Biochemist: The target is immunity protein 8 of a Curtobacterium polymorphic toxin system: MKAQVRFISTNDGEDFEGVVLEDPDDVDIWITVMAGPVDVPGQESFQLRVRSPLSLTRELNQWGPLHERHMIVVAKWDPQQIRSFINRLFTQAEGRDWNEVGEKLSRLGYWEFEDYKP

The starting nanobody, numbered sequentially, is: QVQLQESGGGLVQPGGSLRLSCAASGFTIIDALTYWVRQAPEKGLEWVSTISGDGGTTYYKESVKGRFTVSRDNAKNTLYLQMNSLKPEDAAQYYCATIQTDSDGSWYVYRGQGTQVTVSS

A model of the two together, with the target as the first chain:
Amino acid sequence: MKAQVRFISTNDGEDFEGVVLEDPDDVDIWITVMAGPVDVPGQESFQLRVRSPLSLTRELNQWGPLHERHMIVVAKWDPQQIRSFINRLFTQAEGRDWNEVGEKLSRLGYWEFEDYKP
Amino acid sequence: QVQLQESGGGLVQPGGSLRLSCAASGFTIIDALTYWVRQAPEKGLEWVSTISGDGGTTYYKESVKGRFTVSRDNAKNTLYLQMNSLKPEDAAQYYCATIQTDSDGSWYVYRGQGTQVTVSS
């Protein structure tokens, strides 16, 4: 079973490619990747943070070492490149069922079922 | 023990050139994302250029594109910034930096002490 990216949005639900940043070299935003199984309907959300080196360096200079999970580092805001990268990473996750695929994807973004125990 | 040491700054006239070096230790520079940032007095931190760990893809702030070139020498484990056609607005303390991840997925950003570039007008 493989994953398919169905939609990538900002927190307000709009397509993330519509985002206009004041400075495309200074990126620090949250996005939501909606992904589901290739062969069946349905999707779940995976949240991740997109940051640029400038954003990270500023935080380091102000607060010292930083610890971040579920983050993509980009040189600048380039939504088409970011979409291509996310598509590639998500489609590489493979498993016996959706829970196994979702566990692999949780390394990339906060999964709504992360740490779930039935 | 990630360490970065910048050198090669100095005083230069407008239109002149400088080459900055960043000697790295505690990690292999070809495997890491490394970048240059700068800070002028009483101004905010500004990103200048990045070279990616895989493939060596280079990125530049628009205002330096065509004038600055980032590169690395893997045998010397050293990052370079070649700065040509320097302008007074390029005067700043220049820092090299790297982003590292550890086995638990934590992110760490390291930078050097910086090297000063002064452009007389």

All structures and outcomes here are computed predictions, untested by experiment.

Do Ile99 to Val and Tyr110 to Asn make this nanobody a better binder?

Structural biologist: Yes, by prediction, and this becomes the template. In CDR3, Val99 keeps target Val73 but releases Leu56. Asn110 rests on target Pro65, whereas the tyrosine only grazed Leu60. Neither mutation can be credited alone.

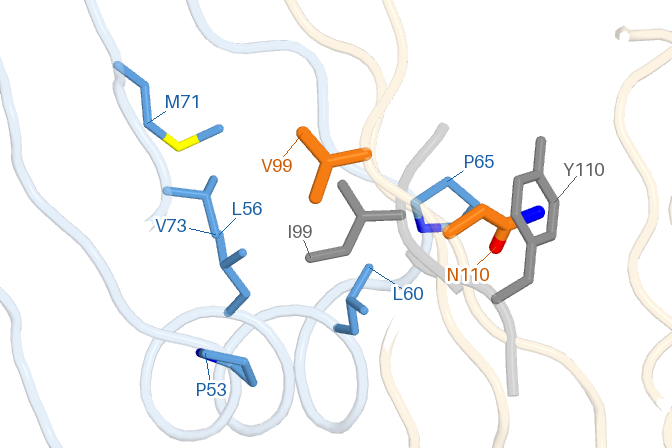
Ile99 to Val and Tyr110 to Asn (old side chains gray, new orange) near target Leu56, Pro65 and Val73 (blue). Dashes in these pictures mark polar contacts in a single prediction; only those that persist from model to model count as bonds in the text.

Biochemist: How does Tyr108 to Leu affect the bound state?

Structural biologist: The modelled complex is destabilised, so the template stays. The CDR3 tyrosine lies against target Pro65 and His67, while leucine merely brushes Leu66. Binder Asn110 also loses its hold on Pro65.

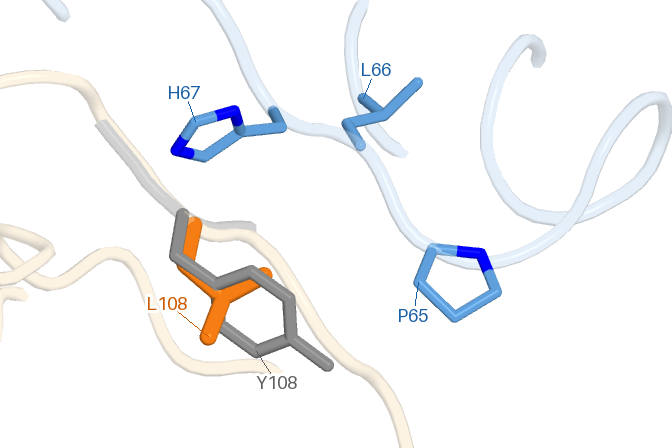
Tyr108 to Leu near target Pro65, Leu66 and His67.

Biochemist: What do Val109 to Ile and Asn110 to Gly do to affinity?

Structural biologist: They sharply lower predicted affinity, leaving no reliable pose. In the template, Val109 nestles among target Leu56, Leu60 and Leu66, pairing backbones with Leu66. Isoleucine may crowd that patch, or glycine may loosen the chain.

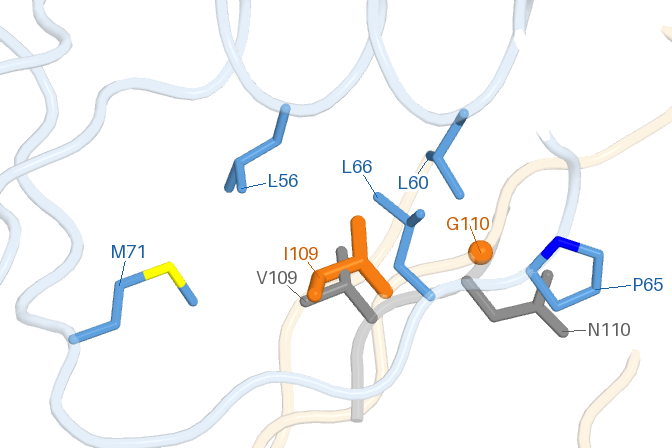
Val109 to Ile and Asn110 to Gly near target Leu56, Leu60, Pro65 and Leu66.

Biochemist: After Tyr35 to Leu, does the binder attach better?

Structural biologist: No, it is expected to attach far less well, and its placement becomes uncertain. This CDR1 tyrosine touches target Pro53 and Leu56 and hydrogen-bonds to Thr57. Leucine offers neither ring nor hydroxyl, which probably explains the loss.

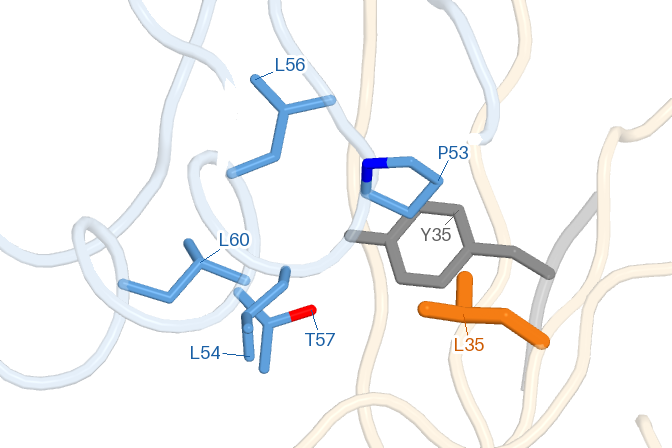
Tyr35 to Leu near target Pro53, Leu56 and Thr57.

Biochemist: Judge Tyr35 to Ile, Val99 to Leu and Tyr108 to Gly: does binding drop?

Structural biologist: Yes, predicted binding drops steeply, with no dependable pose. Two interface rings disappear, and the side chain facing target Val73 grows, so the blame cannot be apportioned.

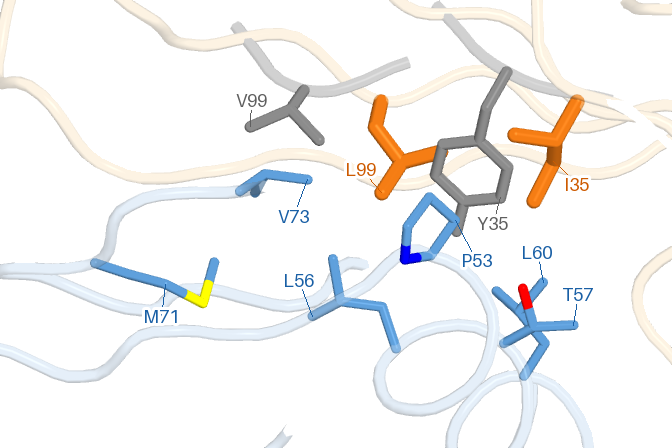
Tyr35 to Ile and Val99 to Leu near target Pro53, Thr57 and Val73.

Biochemist: Rate Trp107 to Val as positive, negative or null for affinity.

Structural biologist: Positive, the predictions say, making this the new template. At this CDR3 position, valine preserves the backbone hydrogen bond with target Glu68 and the packing against Met71. It gives up tryptophan's packing against Glu68 and bond to the Met71 backbone, so the contacts don't explain the gain. Perhaps a compact side chain fits more easily.

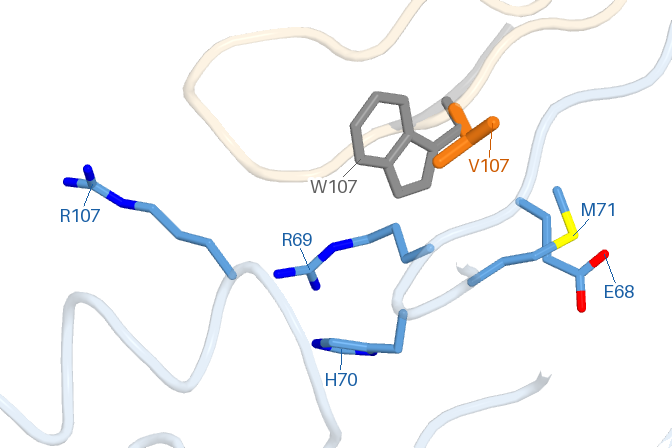
Trp107 to Val near target Glu68 and Met71.

Biochemist: Do Leu33 to Asp and Val99 to Ile make a better binder?

Structural biologist: No, a far worse one by prediction, with no trustworthy placement. Both template residues touch target Val73. The starting design accommodates Ile99, so the likelier culprit is aspartate's charge, brought by CDR1 against a hydrophobic surface.

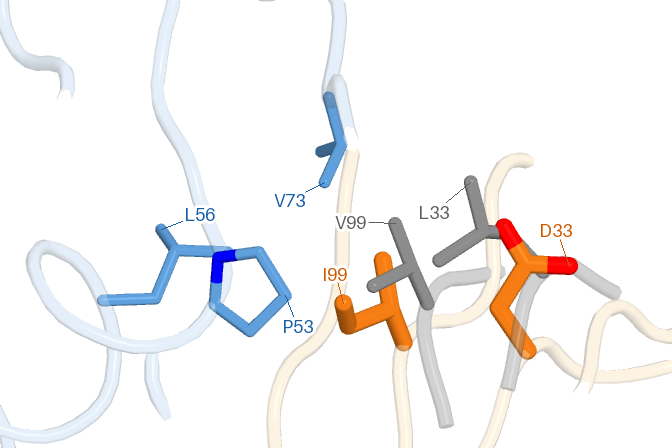
Leu33 to Asp and Val99 to Ile near target Val73.

Biochemist: How would you characterise the bound state after Tyr35 to Val, Asp104 to Glu and Val109 to Trp?

Structural biologist: Greatly destabilised in the model, without a credible pose. Valine cannot make tyrosine's bond to target Thr57, and tryptophan may overfill the leucine patch. Binder Asp104 only skims target Arg69 and Arg107, making its replacement a weaker suspect.

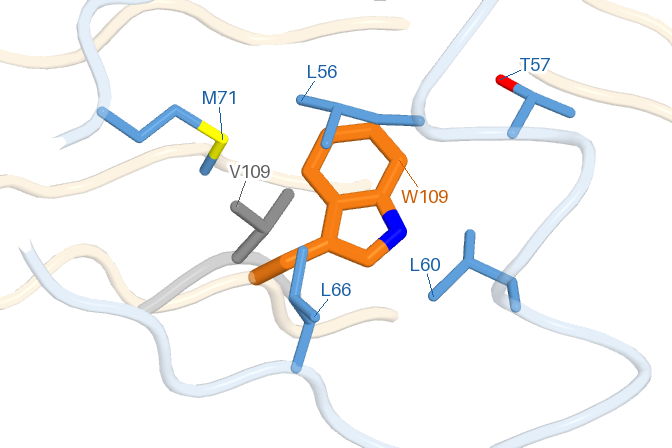
Val109 to Trp near target Leu56, Leu60 and Leu66.

Biochemist: What happens to affinity with Asp104 to Glu, Val107 to Phe and Asn110 to Tyr?

Structural biologist: Computed affinity falls a long way. Glu104 still grazes target Arg69, Phe107 adds packing against Glu68, and Tyr110 finds no steady partner. These small changes hardly explain the loss, though rings return at two positions where earlier improving rounds removed them.

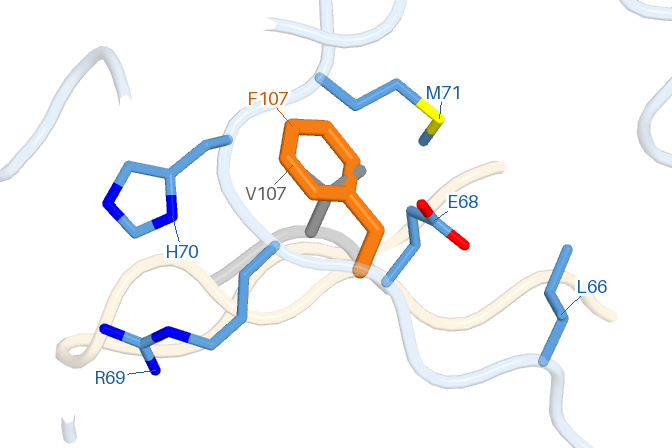
Val107 to Phe near target Glu68 and Met71.

Biochemist: Does the binder attach better after Val107 to His and Tyr108 to Ser?

Structural biologist: No, it is predicted to attach about as before, and the template stands. His107 adds a hydrogen bond to the backbone of target Met71, while Ser108 bonds to His67 in place of tyrosine's packing. Polar contacts may compensate for the missing tyrosine ring.

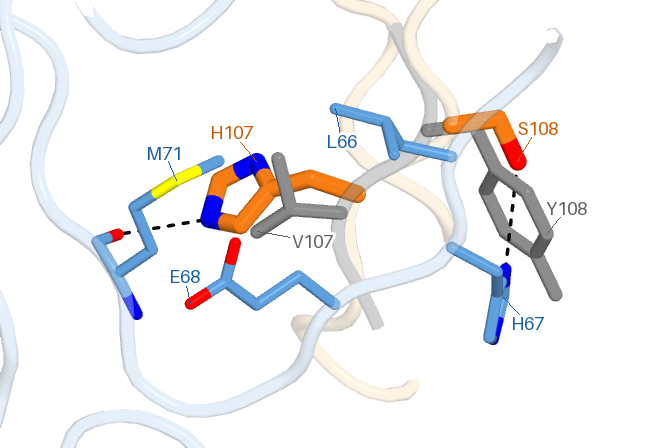
Val107 to His and Tyr108 to Ser near target His67, Glu68 and Met71.

Biochemist: Judge Thr50 to Asn, Tyr59 to Trp and Ser103 to Ala: does binding drop?

Structural biologist: Yes, modelled binding drops. CDR2 positions 50 and 59 still meet target Ala75, and position 103 still brushes target Arg107, so the contacts offer no clear reason.

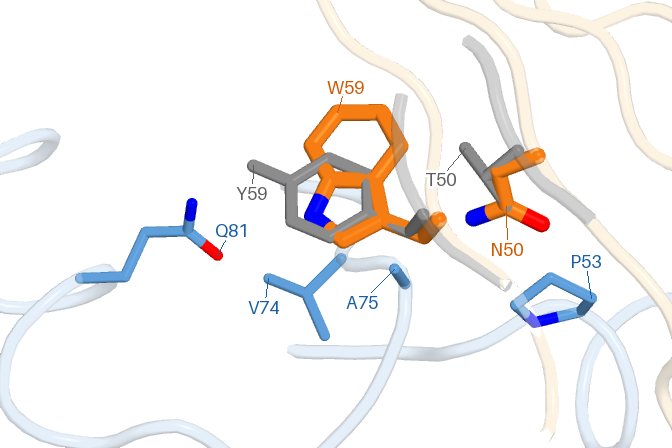
Thr50 to Asn and Tyr59 to Trp near target Ala75.

Biochemist: How do Gln100 to Ile, Ser103 to Glu and Ser106 to Asp rate for affinity?

Structural biologist: Positive, by prediction, and all three CDR3 mutations enter the template. Asp106 retains serine's hydrogen bond to target His67 and adds a salt bridge with Arg69. That charge pairing is the plausible source, though it is not isolated. Glu103 only skims target Arg107, and Ile100 makes no lasting contact.

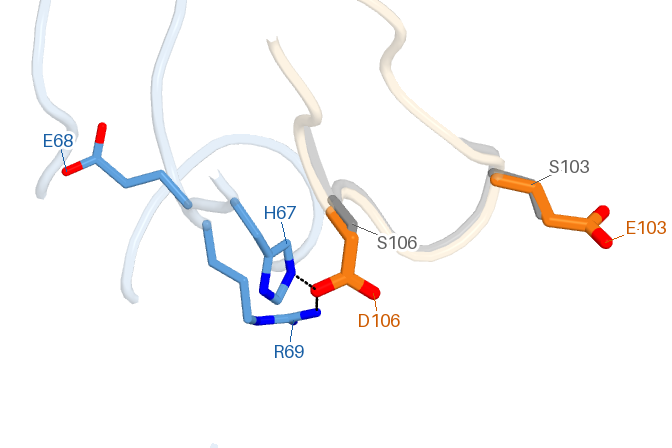
Ser106 to Asp and Ser103 to Glu with target His67, Glu68 and Arg69.

Biochemist: Do Tyr35 to Asn and Val107 to Ser improve the binder?

Structural biologist: No, it is predicted to be far worse and cannot be placed reliably. Asparagine can form hydrogen bonds but may be too short to reach target Thr57, while serine offers target Met71 little hydrophobic surface.

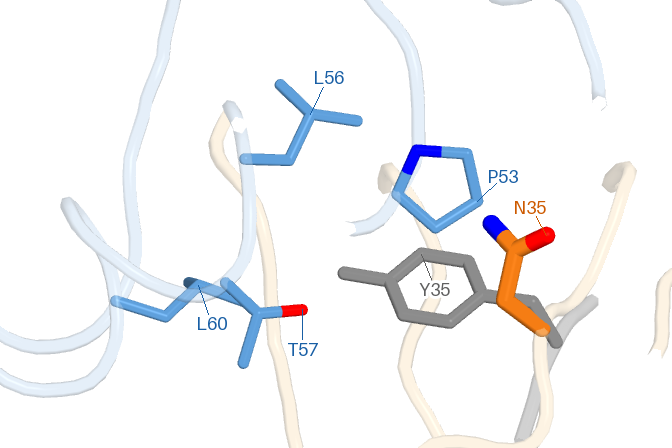
Tyr35 to Asn, laid onto the template's pose, near target Pro53 and Thr57.

Biochemist: How do Thr50 to Asn, Val99 to Thr and Gly105 to Lys affect the bound state?

Structural biologist: The computed complex is strongly destabilised, and the pose shifts. Asn50 moves from target Ala75 to Pro53, Thr99 stays on Val73, and binder Tyr35 loses its bond to Thr57. Where glycine made only glancing contact, Lys105 presses against target Arg107 and Leu108. Bulk and positive charge beside an arginine may displace the binder.

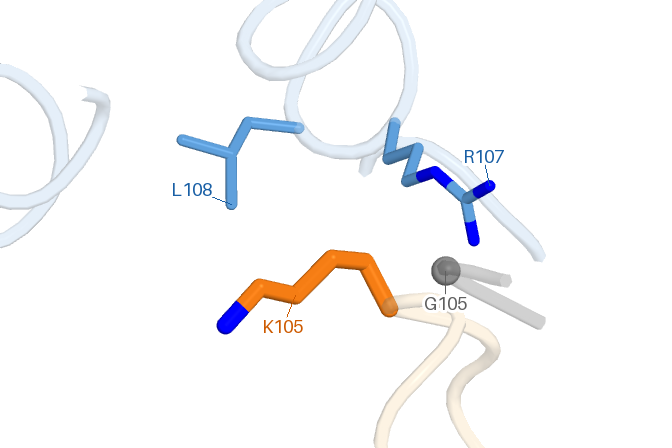
Gly105 to Lys near target Arg107 and Leu108.

Biochemist: What does Thr50 to Met do to affinity?

Structural biologist: Nothing meaningful; predicted affinity holds steady, and the template keeps threonine. Methionine reaches target Pro53 and Val74 as well as Ala75, but the extra contact brings no evident benefit.

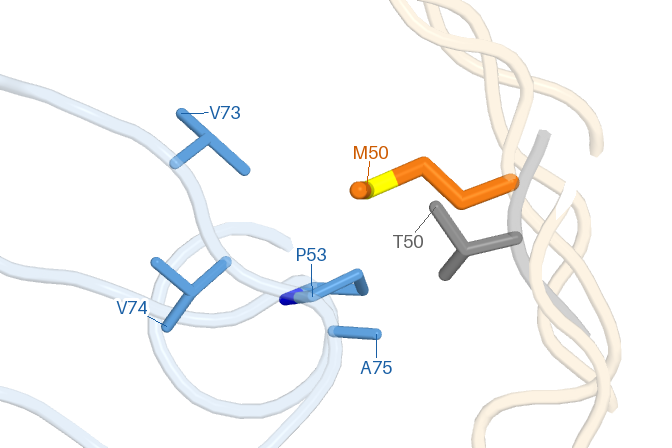
Thr50 to Met near target Pro53, Val74 and Ala75.

Biochemist: After Tyr35 to Trp and Tyr108 to Phe, does the binder attach better?

Structural biologist: No, it is expected to attach far less well. Trp35 keeps target Pro53 and the Thr57 bond and adds Leu56, while Phe108 remains against His67. Binder Thr50 loses target Ala75, but that scarcely accounts for so large a fall.

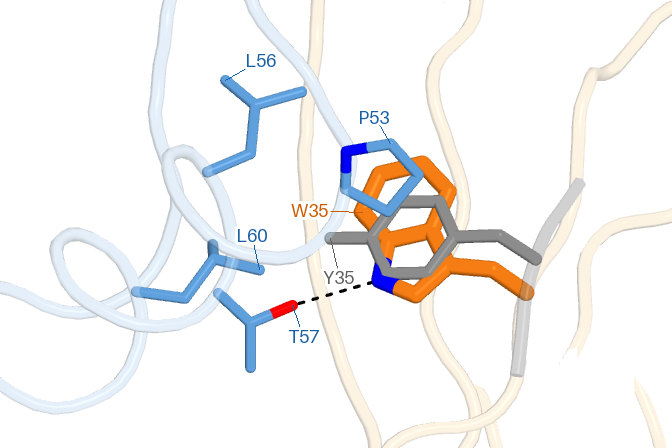
Tyr35 to Trp near target Pro53, Leu56 and Thr57.

Biochemist: Which design comes out best overall?

Structural biologist: The one carrying Ile99 to Val, Gln100 to Ile, Ser103 to Glu, Ser106 to Asp, Trp107 to Val and Tyr110 to Asn. It has a confidently modelled interface and is predicted to be far better than the start: QVQLQESGGGLVQPGGSLRLSCAASGFTIIDALTYWVRQAPEKGLEWVSTISGDGGTTYYKESVKGRFTVSRDNAKNTLYLQMNSLKPEDAAQYYCATVITDEDGDVYVNRGQGTQVTVSS

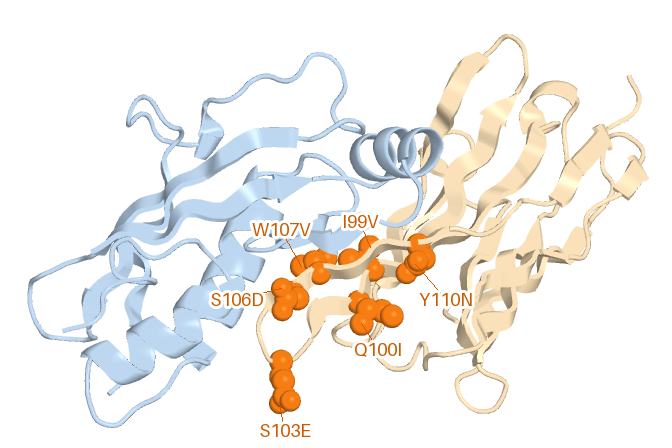
The final complex, with the target pale blue, the binder pale orange and side chains that differ from the start as orange spheres.

Biochemist: So what does this target want from a binder?

Structural biologist: The predictions favor tyrosine at binder position 35, against Pro53 and Thr57 of a target helix; every variant replacing it fares far worse. They favor hydrophobic Leu33 and Val99 over target Val73. Compact valines at 107 and 109 suit target Met71 and the leucine patch, with their backbones bonded to Glu68 and Leu66. Binder Tyr108 and Asn110 cover target His67 and Pro65, and an acidic residue at 106 complements target Arg69. Framework Leu45, Trp47, Lys61 and Arg111 also make contacts, though none is varied.

The predictions argue against leucine at 108 and tryptophan at 107. More tentatively, because these come in combination with other mutations, they discourage a negative charge at 33, lysine at 105 and extra bulk at 109.